# Mutating a minibinder against ribosomal protein uS10

Target, small ribosomal subunit protein uS10 from Protostomia: MASISDKPEKPSEAQENKIRVKMTSQNVQSLEKVSSDLIEAAHKIGIAIKGPARLPTKTLRITTRKTPCGEGSKTWDHFQMRIHKRVLNMLCPANMIKEITHIYISPDVNVEVTML

Starting binder, 83 residues: GSSELKKQLKPFAKYLFRQAKEVGFTREDLEEQLEAAVKAFKDFYKDDDDDDADDEEIEKLLPAIFSFIAGGNDDFIDLFDDD

Backbone model:
Amino acid sequence: MASISDKPEKPSEAQENKIRVKMTSQNVQSLEKVSSDLIEAAHKIGIAIKGPARLPTKTLRITTRKTPCGEGSKTWDHFQMRIHKRVLNMLCPANMIKEITHIYISPDVNVEVTML
Amino acid sequence: GSSELKKQLKPFAKYLFRQAKEVGFTREDLEEQLEAAVKAFKDFYKDDDDDDADDEEIEKLLPAIFSFIAGGNDDFIDLFDDD
């Protein structure tokens, strides 16, 4: 009883596309929530999905002045921003993308869908 | 994309606007910081999968942000789209 041969055919096989979903956010908790919800939605529909790939967090750091020029000792501040990135790859027809993306997506999460 | 870049620049623009207003940066102070900011953002996006198109957008958007802030304009928000 081999488990490999029990994979059923998907009903929407015509014109299936490789689809990449890039998700970025400065809030890691929101990003994980949206990623998990997308994966769950894809599983309910039966869409083949790979991921999430957790890409390295990008950190921006900029040094700025804390005091106006010519007043007191030079002191410095910094601005720091971290962007977390997740990627999902799936194989589905274009008409199913709208069903998956109807989940609630937190406003602080940016989702980009690219057809490959 | 361009829309994603604008959204990511917005927190820095807000930070810089507050610092300029509360600390009292002069135009000279802001110009000194512009070069460092351009370099930092270019380096930040250089590791992305995208091509070098971000460099040109960064070189357009950051000076525009700094110019709006140096002029004390409240309408620098108009530089950012709300998707």

The site lies mainly on the target's strands, including Lys58 to Arg65 and parts of Trp76 to Lys85, along with neighboring loops. All structures here are predicted, and every binding outcome is computed from them rather than measured.

Each step mutates the working design, the best binder so far. Residues belong to the binder unless marked as the target's.

## Step 1: F44E

Problem: Phe44, in helix 2, becomes glutamate. The starting binder has no reliable pose, so its contacts are unknown. How does the variant fare?

Solution: It is predicted to fare worse and is dropped. No pose emerges to explain why, though glutamate trades a hydrophobic ring for a charge.

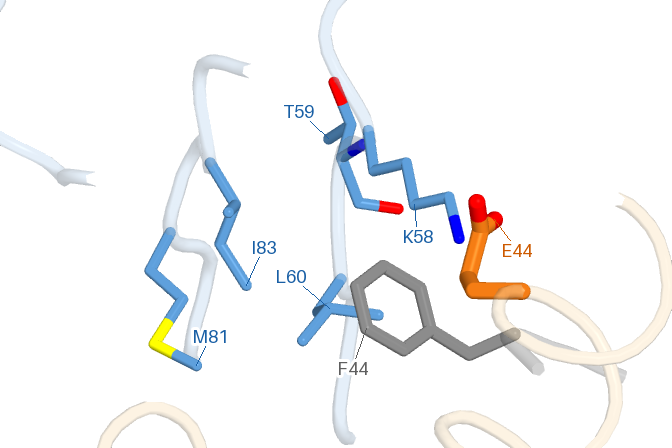
F44E near target Lys58, Leu60 and Ile83, with the old side chain gray, the new one orange and target residues blue. Each close-up shows one of several predicted models, with close polar atoms joined by dashes; the description keeps to bonds found in a majority of the models.

## Step 2: F12H

Problem: Phe12, in helix 1, has no known partners and becomes histidine. How does the interaction change?

Solution: The predicted interaction is diminished, so Phe12 stays. The pose remains uncertain, but a smaller, more polar ring may pack less well.

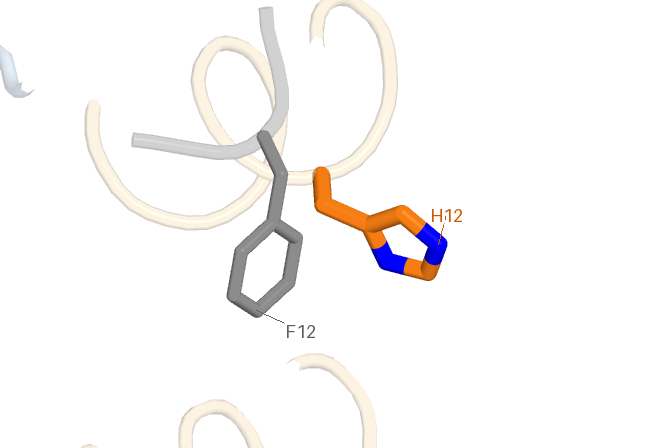
F12H, with the old binder laid onto the new pose and no target residue close enough to draw.

## Step 3: F44I+Y45W

Problem: Two helix 2 aromatics with unknown contacts become isoleucine and tryptophan. What is the net effect on binding?

Solution: A net loss is predicted, and both are discarded. The binder is still unplaced, and neither mutation can be singled out.

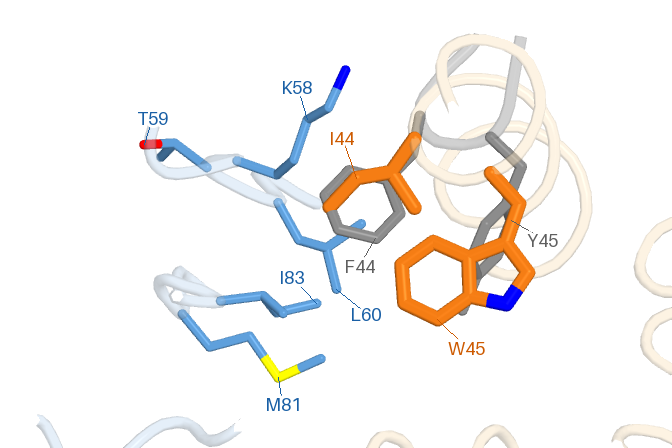
F44I+Y45W near target Lys58, Leu60 and Ile83.

## Step 4: F12V+Y15W+A40V

Problem: In helix 1, Phe12 shrinks and Tyr15 grows, while Ala40 in helix 2 gains a branch. None has established contacts. How does this variant bind?

Solution: It is expected to bind more weakly and is set aside. Without a trustworthy pose, the cause stays open.

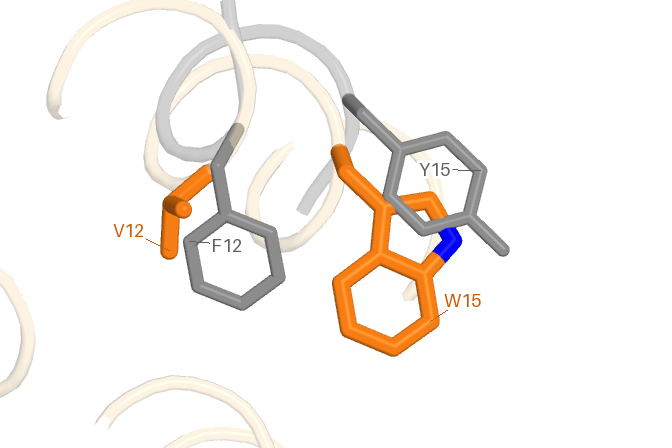
Y15W and F12V, with the old binder laid onto the new pose and no target residue within drawing range.

## Step 5: F12M+D48A

Problem: Phe12 becomes flexible methionine, and loop residue Asp48 loses its charge. Their partners are unknown. How does the pair fare?

Solution: It fares worse in the prediction and is not kept. The pose is still unsettled, and either change could be responsible.

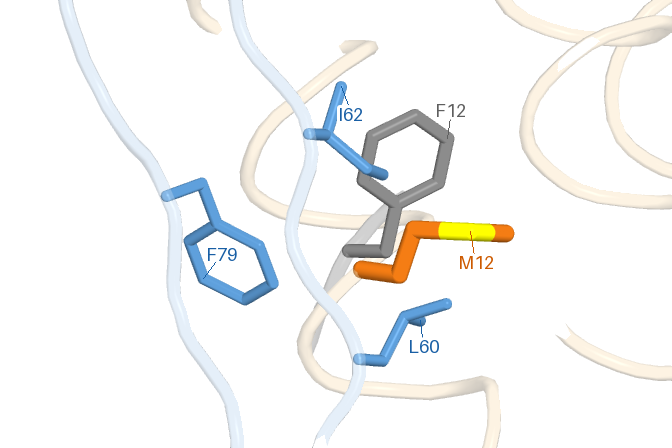
F12M near target Leu60, Ile62 and Phe79.

## Step 6: F12T

Problem: Phe12, its contacts still undefined, becomes threonine. What happens to the interaction?

Solution: The modelled interaction weakens, and Phe12 remains. There are no contacts to consult, but threonine is small, polar and poorly suited to helices.

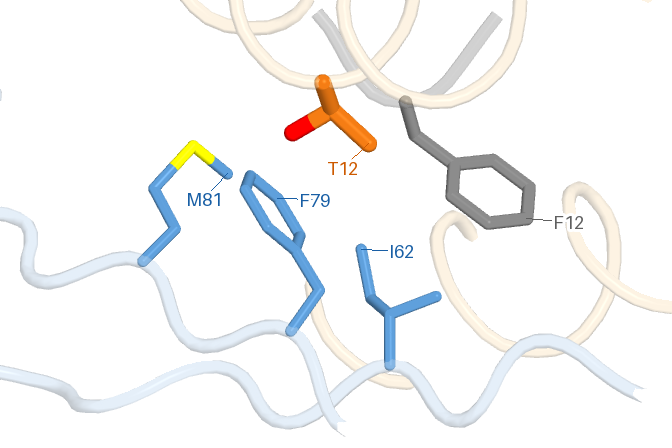
F12T near target Ile62, Phe79 and Met81.

## Step 7: F25L+D29A

Problem: Loop residue Phe25 becomes leucine, and Asp29 in helix 2 becomes alanine. Neither has known partners. What is the net effect?

Solution: A net gain is predicted, and both mutations enter the working design. The binder now has a credible pose, with Leu25 grazing target Arg65, Thr67 and Pro68, and Ala29 brushing that proline. Such light contacts explain little, though less bulk or less charge may let the binder settle against this loop.

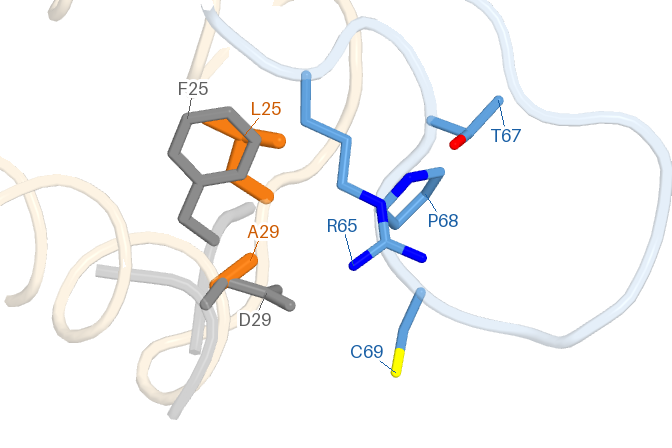
F25L+D29A beside target Arg65, Thr67, Pro68 and Cys69.

## Step 8: K7F+V23N

Problem: In helix 1, Lys7 hydrogen-bonds to the backbone of target Pro107, and Val23 rests on target Lys66, Thr67 and Pro68. How does the variant with phenylalanine and asparagine bind?

Solution: Predicted binding is about the same, so neither is adopted. Phe7 lies on target Asp108, Val109 and Asn110, while Asn23 keeps only target Lys66, adding a hydrogen bond to its backbone. Elsewhere, Asp50 gains a salt bridge and Gln19 loses hydrogen bonds, so gains and losses may cancel.

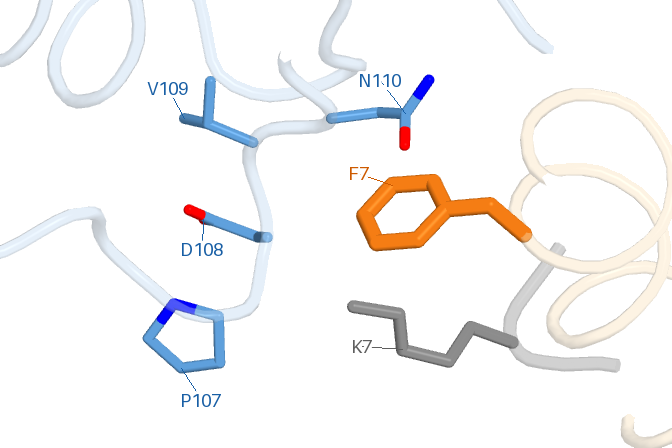
K7F beside target Pro107, Asp108, Val109 and Asn110.

## Step 9: F12R

Problem: Phe12, now seen against target Ile62 and Phe79, becomes arginine. How does it fare?

Solution: It is predicted to fare far worse and is rejected. The pose is lost, probably because burying a charge against two hydrophobic side chains is costly. That patch would also explain the setbacks with histidine and threonine.

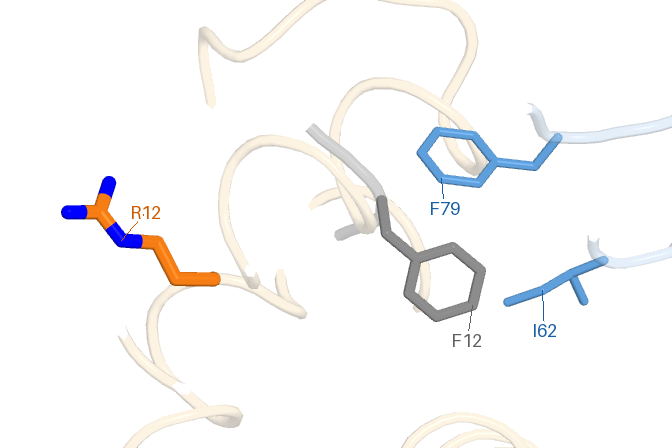
F12R laid onto the earlier pose, beside target Ile62 and Phe79.

## Step 10: L25A+E32R

Problem: Leu25, which skims the target loop, becomes alanine. Glu32 in helix 2, salt-bridged to target Arg65, becomes arginine. How is the interaction altered?

Solution: The computed interaction is diminished, and both are dropped. The binder no longer docks reliably. Arginine facing arginine is a plausible cause, but trimming Leu25 may also contribute.

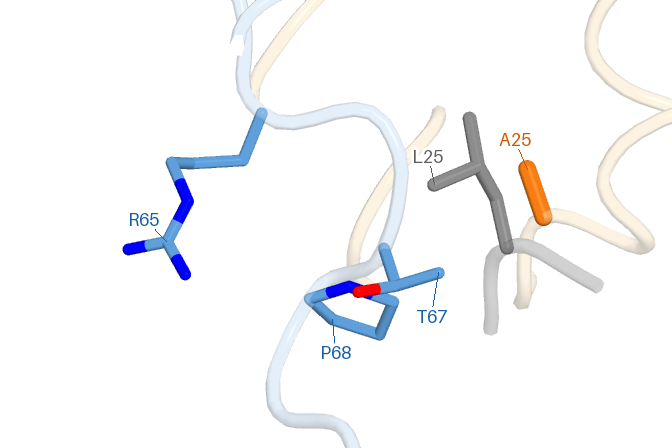
L25A near target Arg65, Thr67 and Pro68.

## Step 11: E4Q+D48Y

Problem: Glu4 in helix 1 touches target Asn110, and Asp48 forms a salt bridge with target Lys58. What is the net effect of glutamine and tyrosine here?

Solution: The prediction is a net loss, so both acids stay. Gln4 hydrogen-bonds to target Asn110, and Tyr48 leans on target Lys58 and Lys85. These contacts may not repay the removal of two negative charges near a lysine-rich surface.

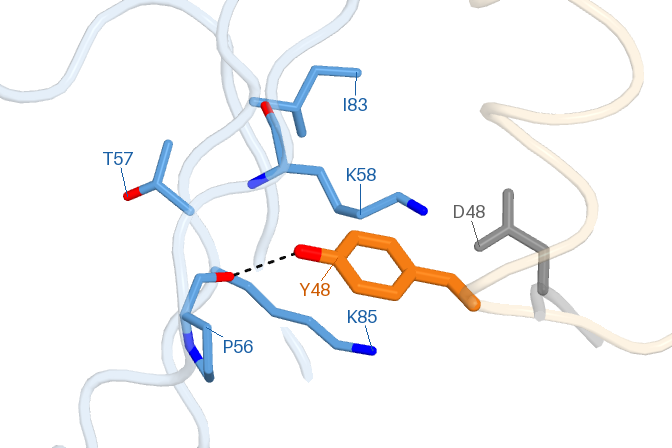
D48Y beside target Lys58, Ile83 and Lys85.

## Step 12: V23W+A40V+F44W

Problem: Three side chains grow. Val23 meets the target loop, and Ala40 meets target Ile62. Phe44 covers target Lys58, Thr59, Leu60, Met81 and Ile83, with a backbone hydrogen bond to that lysine. How does the variant bind?

Solution: It is expected to bind far more weakly and is discarded. No stable pose remains. Crowding is likely, though its source is not isolated.

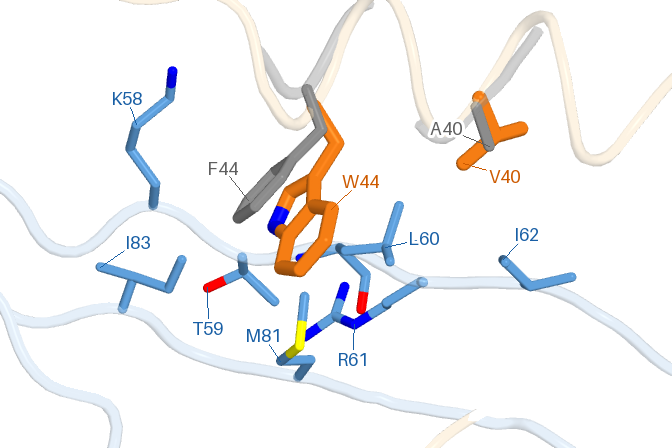
F44W and A40V laid onto the earlier pose, near target Lys58, Leu60, Ile62 and Ile83.

## Step 13: Q8M

Problem: Gln8 in helix 1 lies against target Ile83 and becomes methionine. How does it fare?

Solution: It fares better in the prediction and joins the working design. Met8 reaches target Leu60 and Met81 as well as Ile83, a hydrophobic cluster that probably suits it better than a polar amide. Pro11 also meets target Met81, and the gain comes despite Asp48 losing its salt bridge.

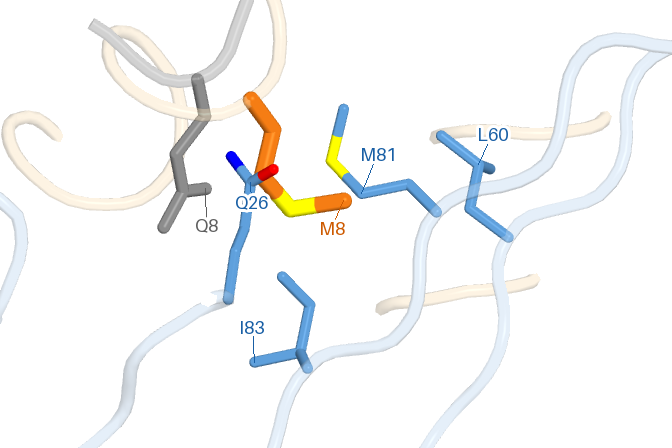
Q8M among target Leu60, Met81 and Ile83.

## Step 14: F12I

Problem: Phe12, on target Ile62 and Phe79, becomes isoleucine. How does the interaction respond?

Solution: The predicted interaction is diminished, so Phe12 is retained. Ile12 touches target Leu60 and Phe79 but misses Ile62. Met8 loses target Leu60, and Ala40 loses target Ile62. Hydrophobicity alone seems insufficient, and the ring's size and flat shape probably matter.

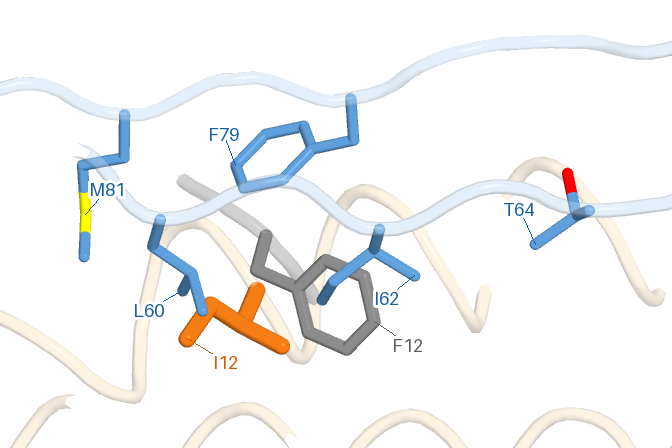
F12I near target Leu60, Ile62 and Phe79.

## Step 15: K7F+L16M+V23Y

Problem: In helix 1, Lys7 hydrogen-bonds with target Gln26, Pro107 and Val109, Leu16 has no steady partner, and Val23 touches target Lys66. What is the net effect of replacing all three?

Solution: A net gain is predicted, and all three carry forward. Phe7 spreads over target Thr24, Ser25 and Asp108 to Asn110. Met16 reaches target Thr64, Tyr23 stays on target Lys66, and Glu4 gains a salt bridge to target Lys85. Broader packing may be the reason, but no single mutation earns the credit, and K7F brings no gain in its step 8 pairing.

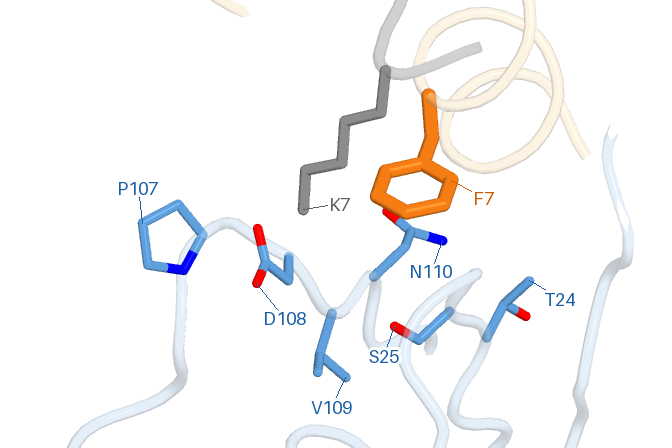
K7F beside target Thr24, Ser25, Asp108, Val109 and Asn110.

## Step 16: Y15V+A40I+F44V

Problem: Tyr15 hydrogen-bonds to target Thr64 and Asp77 and rests on target Phe79. Ala40 touches target Ile62, and Phe44 covers target Lys58 to Leu60 and Ile83. How does the binder do with β-branched residues at all three?

Solution: Predicted binding is far weaker, and none is kept. The pose dissolves. Losing two rings, crowding position 40 and destabilizing the helices could each contribute.

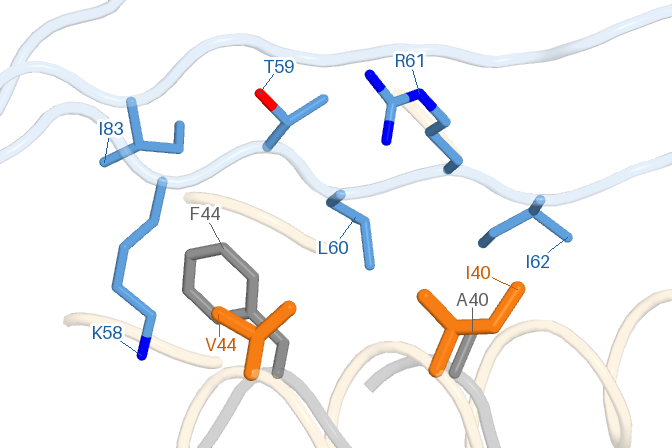
F44V and A40I laid onto the earlier pose, near target Lys58, Leu60, Ile62 and Ile83.

## Step 17: A36N

Problem: Ala36 in helix 2 makes no lasting target contact and becomes asparagine. How does it fare?

Solution: It is predicted to fare about equally, so Ala36 stays. Asn36 only brushes target Ile62 and Thr63, suggesting a peripheral position.

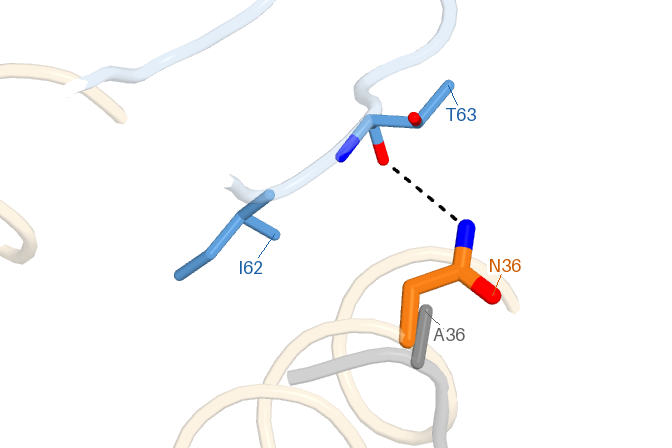
A36N near target Ile62 and Thr63.

## Step 18: Q33D+F44Y

Problem: Gln33 in helix 2, against target Thr64, becomes aspartate. Phe44, over target Lys58 to Leu60 and Ile83, gains a hydroxyl. How does the interaction change?

Solution: The modelled interaction is enhanced, and both are adopted. Asp33 keeps its packing and adds a hydrogen bond to the backbone of target Arg65, while Tyr44 preserves the old ring's contacts. Ala29 and Glu32 now pack on target Arg65, and Ala37 on target Ile62. Helix 2 seems to sit closer, though the two mutations' shares are unknown.

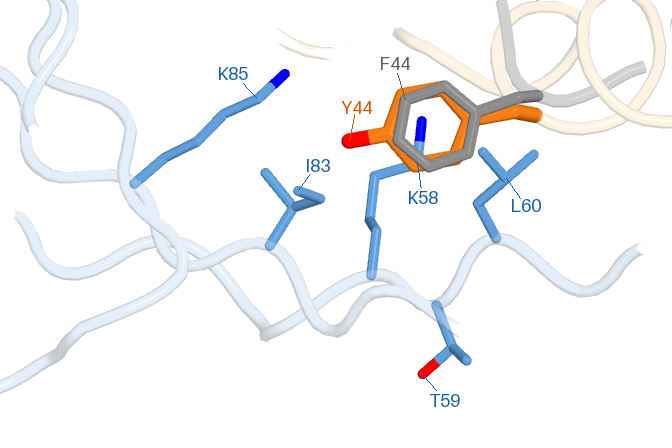
F44Y beside target Lys58, Thr59, Leu60 and Ile83.

## Step 19: A37E

Problem: Ala37 in helix 2, against target Ile62, becomes glutamate. What is the net effect?

Solution: A large net loss is predicted, and Ala37 stays. The binder loses its pose, probably because a longer, charged side chain cannot fit this tight hydrophobic contact.

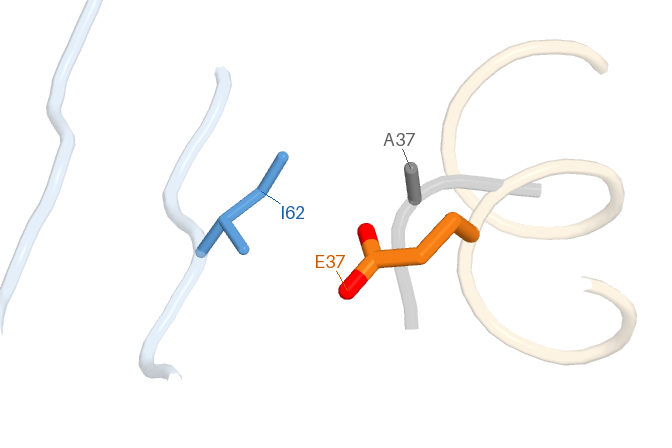
A37E laid onto the earlier pose, beside target Ile62.

## The resulting design

The best design comes from step 18 and carries K7F+Q8M+L16M+V23Y+F25L+D29A+Q33D+F44Y. Its interface is confidently modelled, and it is predicted to bind far better than the start.

Final sequence: GSSELKFMLKPFAKYMFRQAKEYGLTREALEEDLEAAVKAFKDYYKDDDDDDADDEEIEKLLPAIFSFIAGGNDDFIDLFDDD

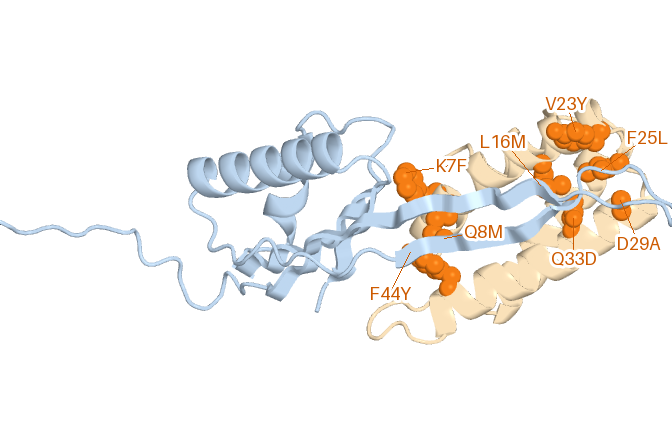
The whole final complex, with the target pale blue, the binder pale orange and the mutated side chains as orange spheres.

## What this target wants

The predictions favor hydrophobic cover for target Leu60, Ile62, Phe79, Met81 and Ile83. The clearest evidence supports methionine at binder position 8, phenylalanine at 12 and small alanine at 37. A tyrosine or phenylalanine ring at 44 and alanine at 40 also appear suitable, though that evidence comes mostly from combined mutations.

Around this core, the favored design has Tyr15 hydrogen-bonding to target Thr64 and Asp77, and Phe7 covering the target's Asp108 loop. Leu25, Ala29 and Asp33 fit around target Arg65, while Glu4, Glu32 and Asp48 pair with target Lys85, Arg65 and Lys58, respectively.

The predictions disfavor charge at binder positions 12, 37 and 44, and any tested replacement for Phe12. They also caution against combinations that enlarge Ala40, strip the rings from 15 and 44, or place a positive charge opposite target Arg65.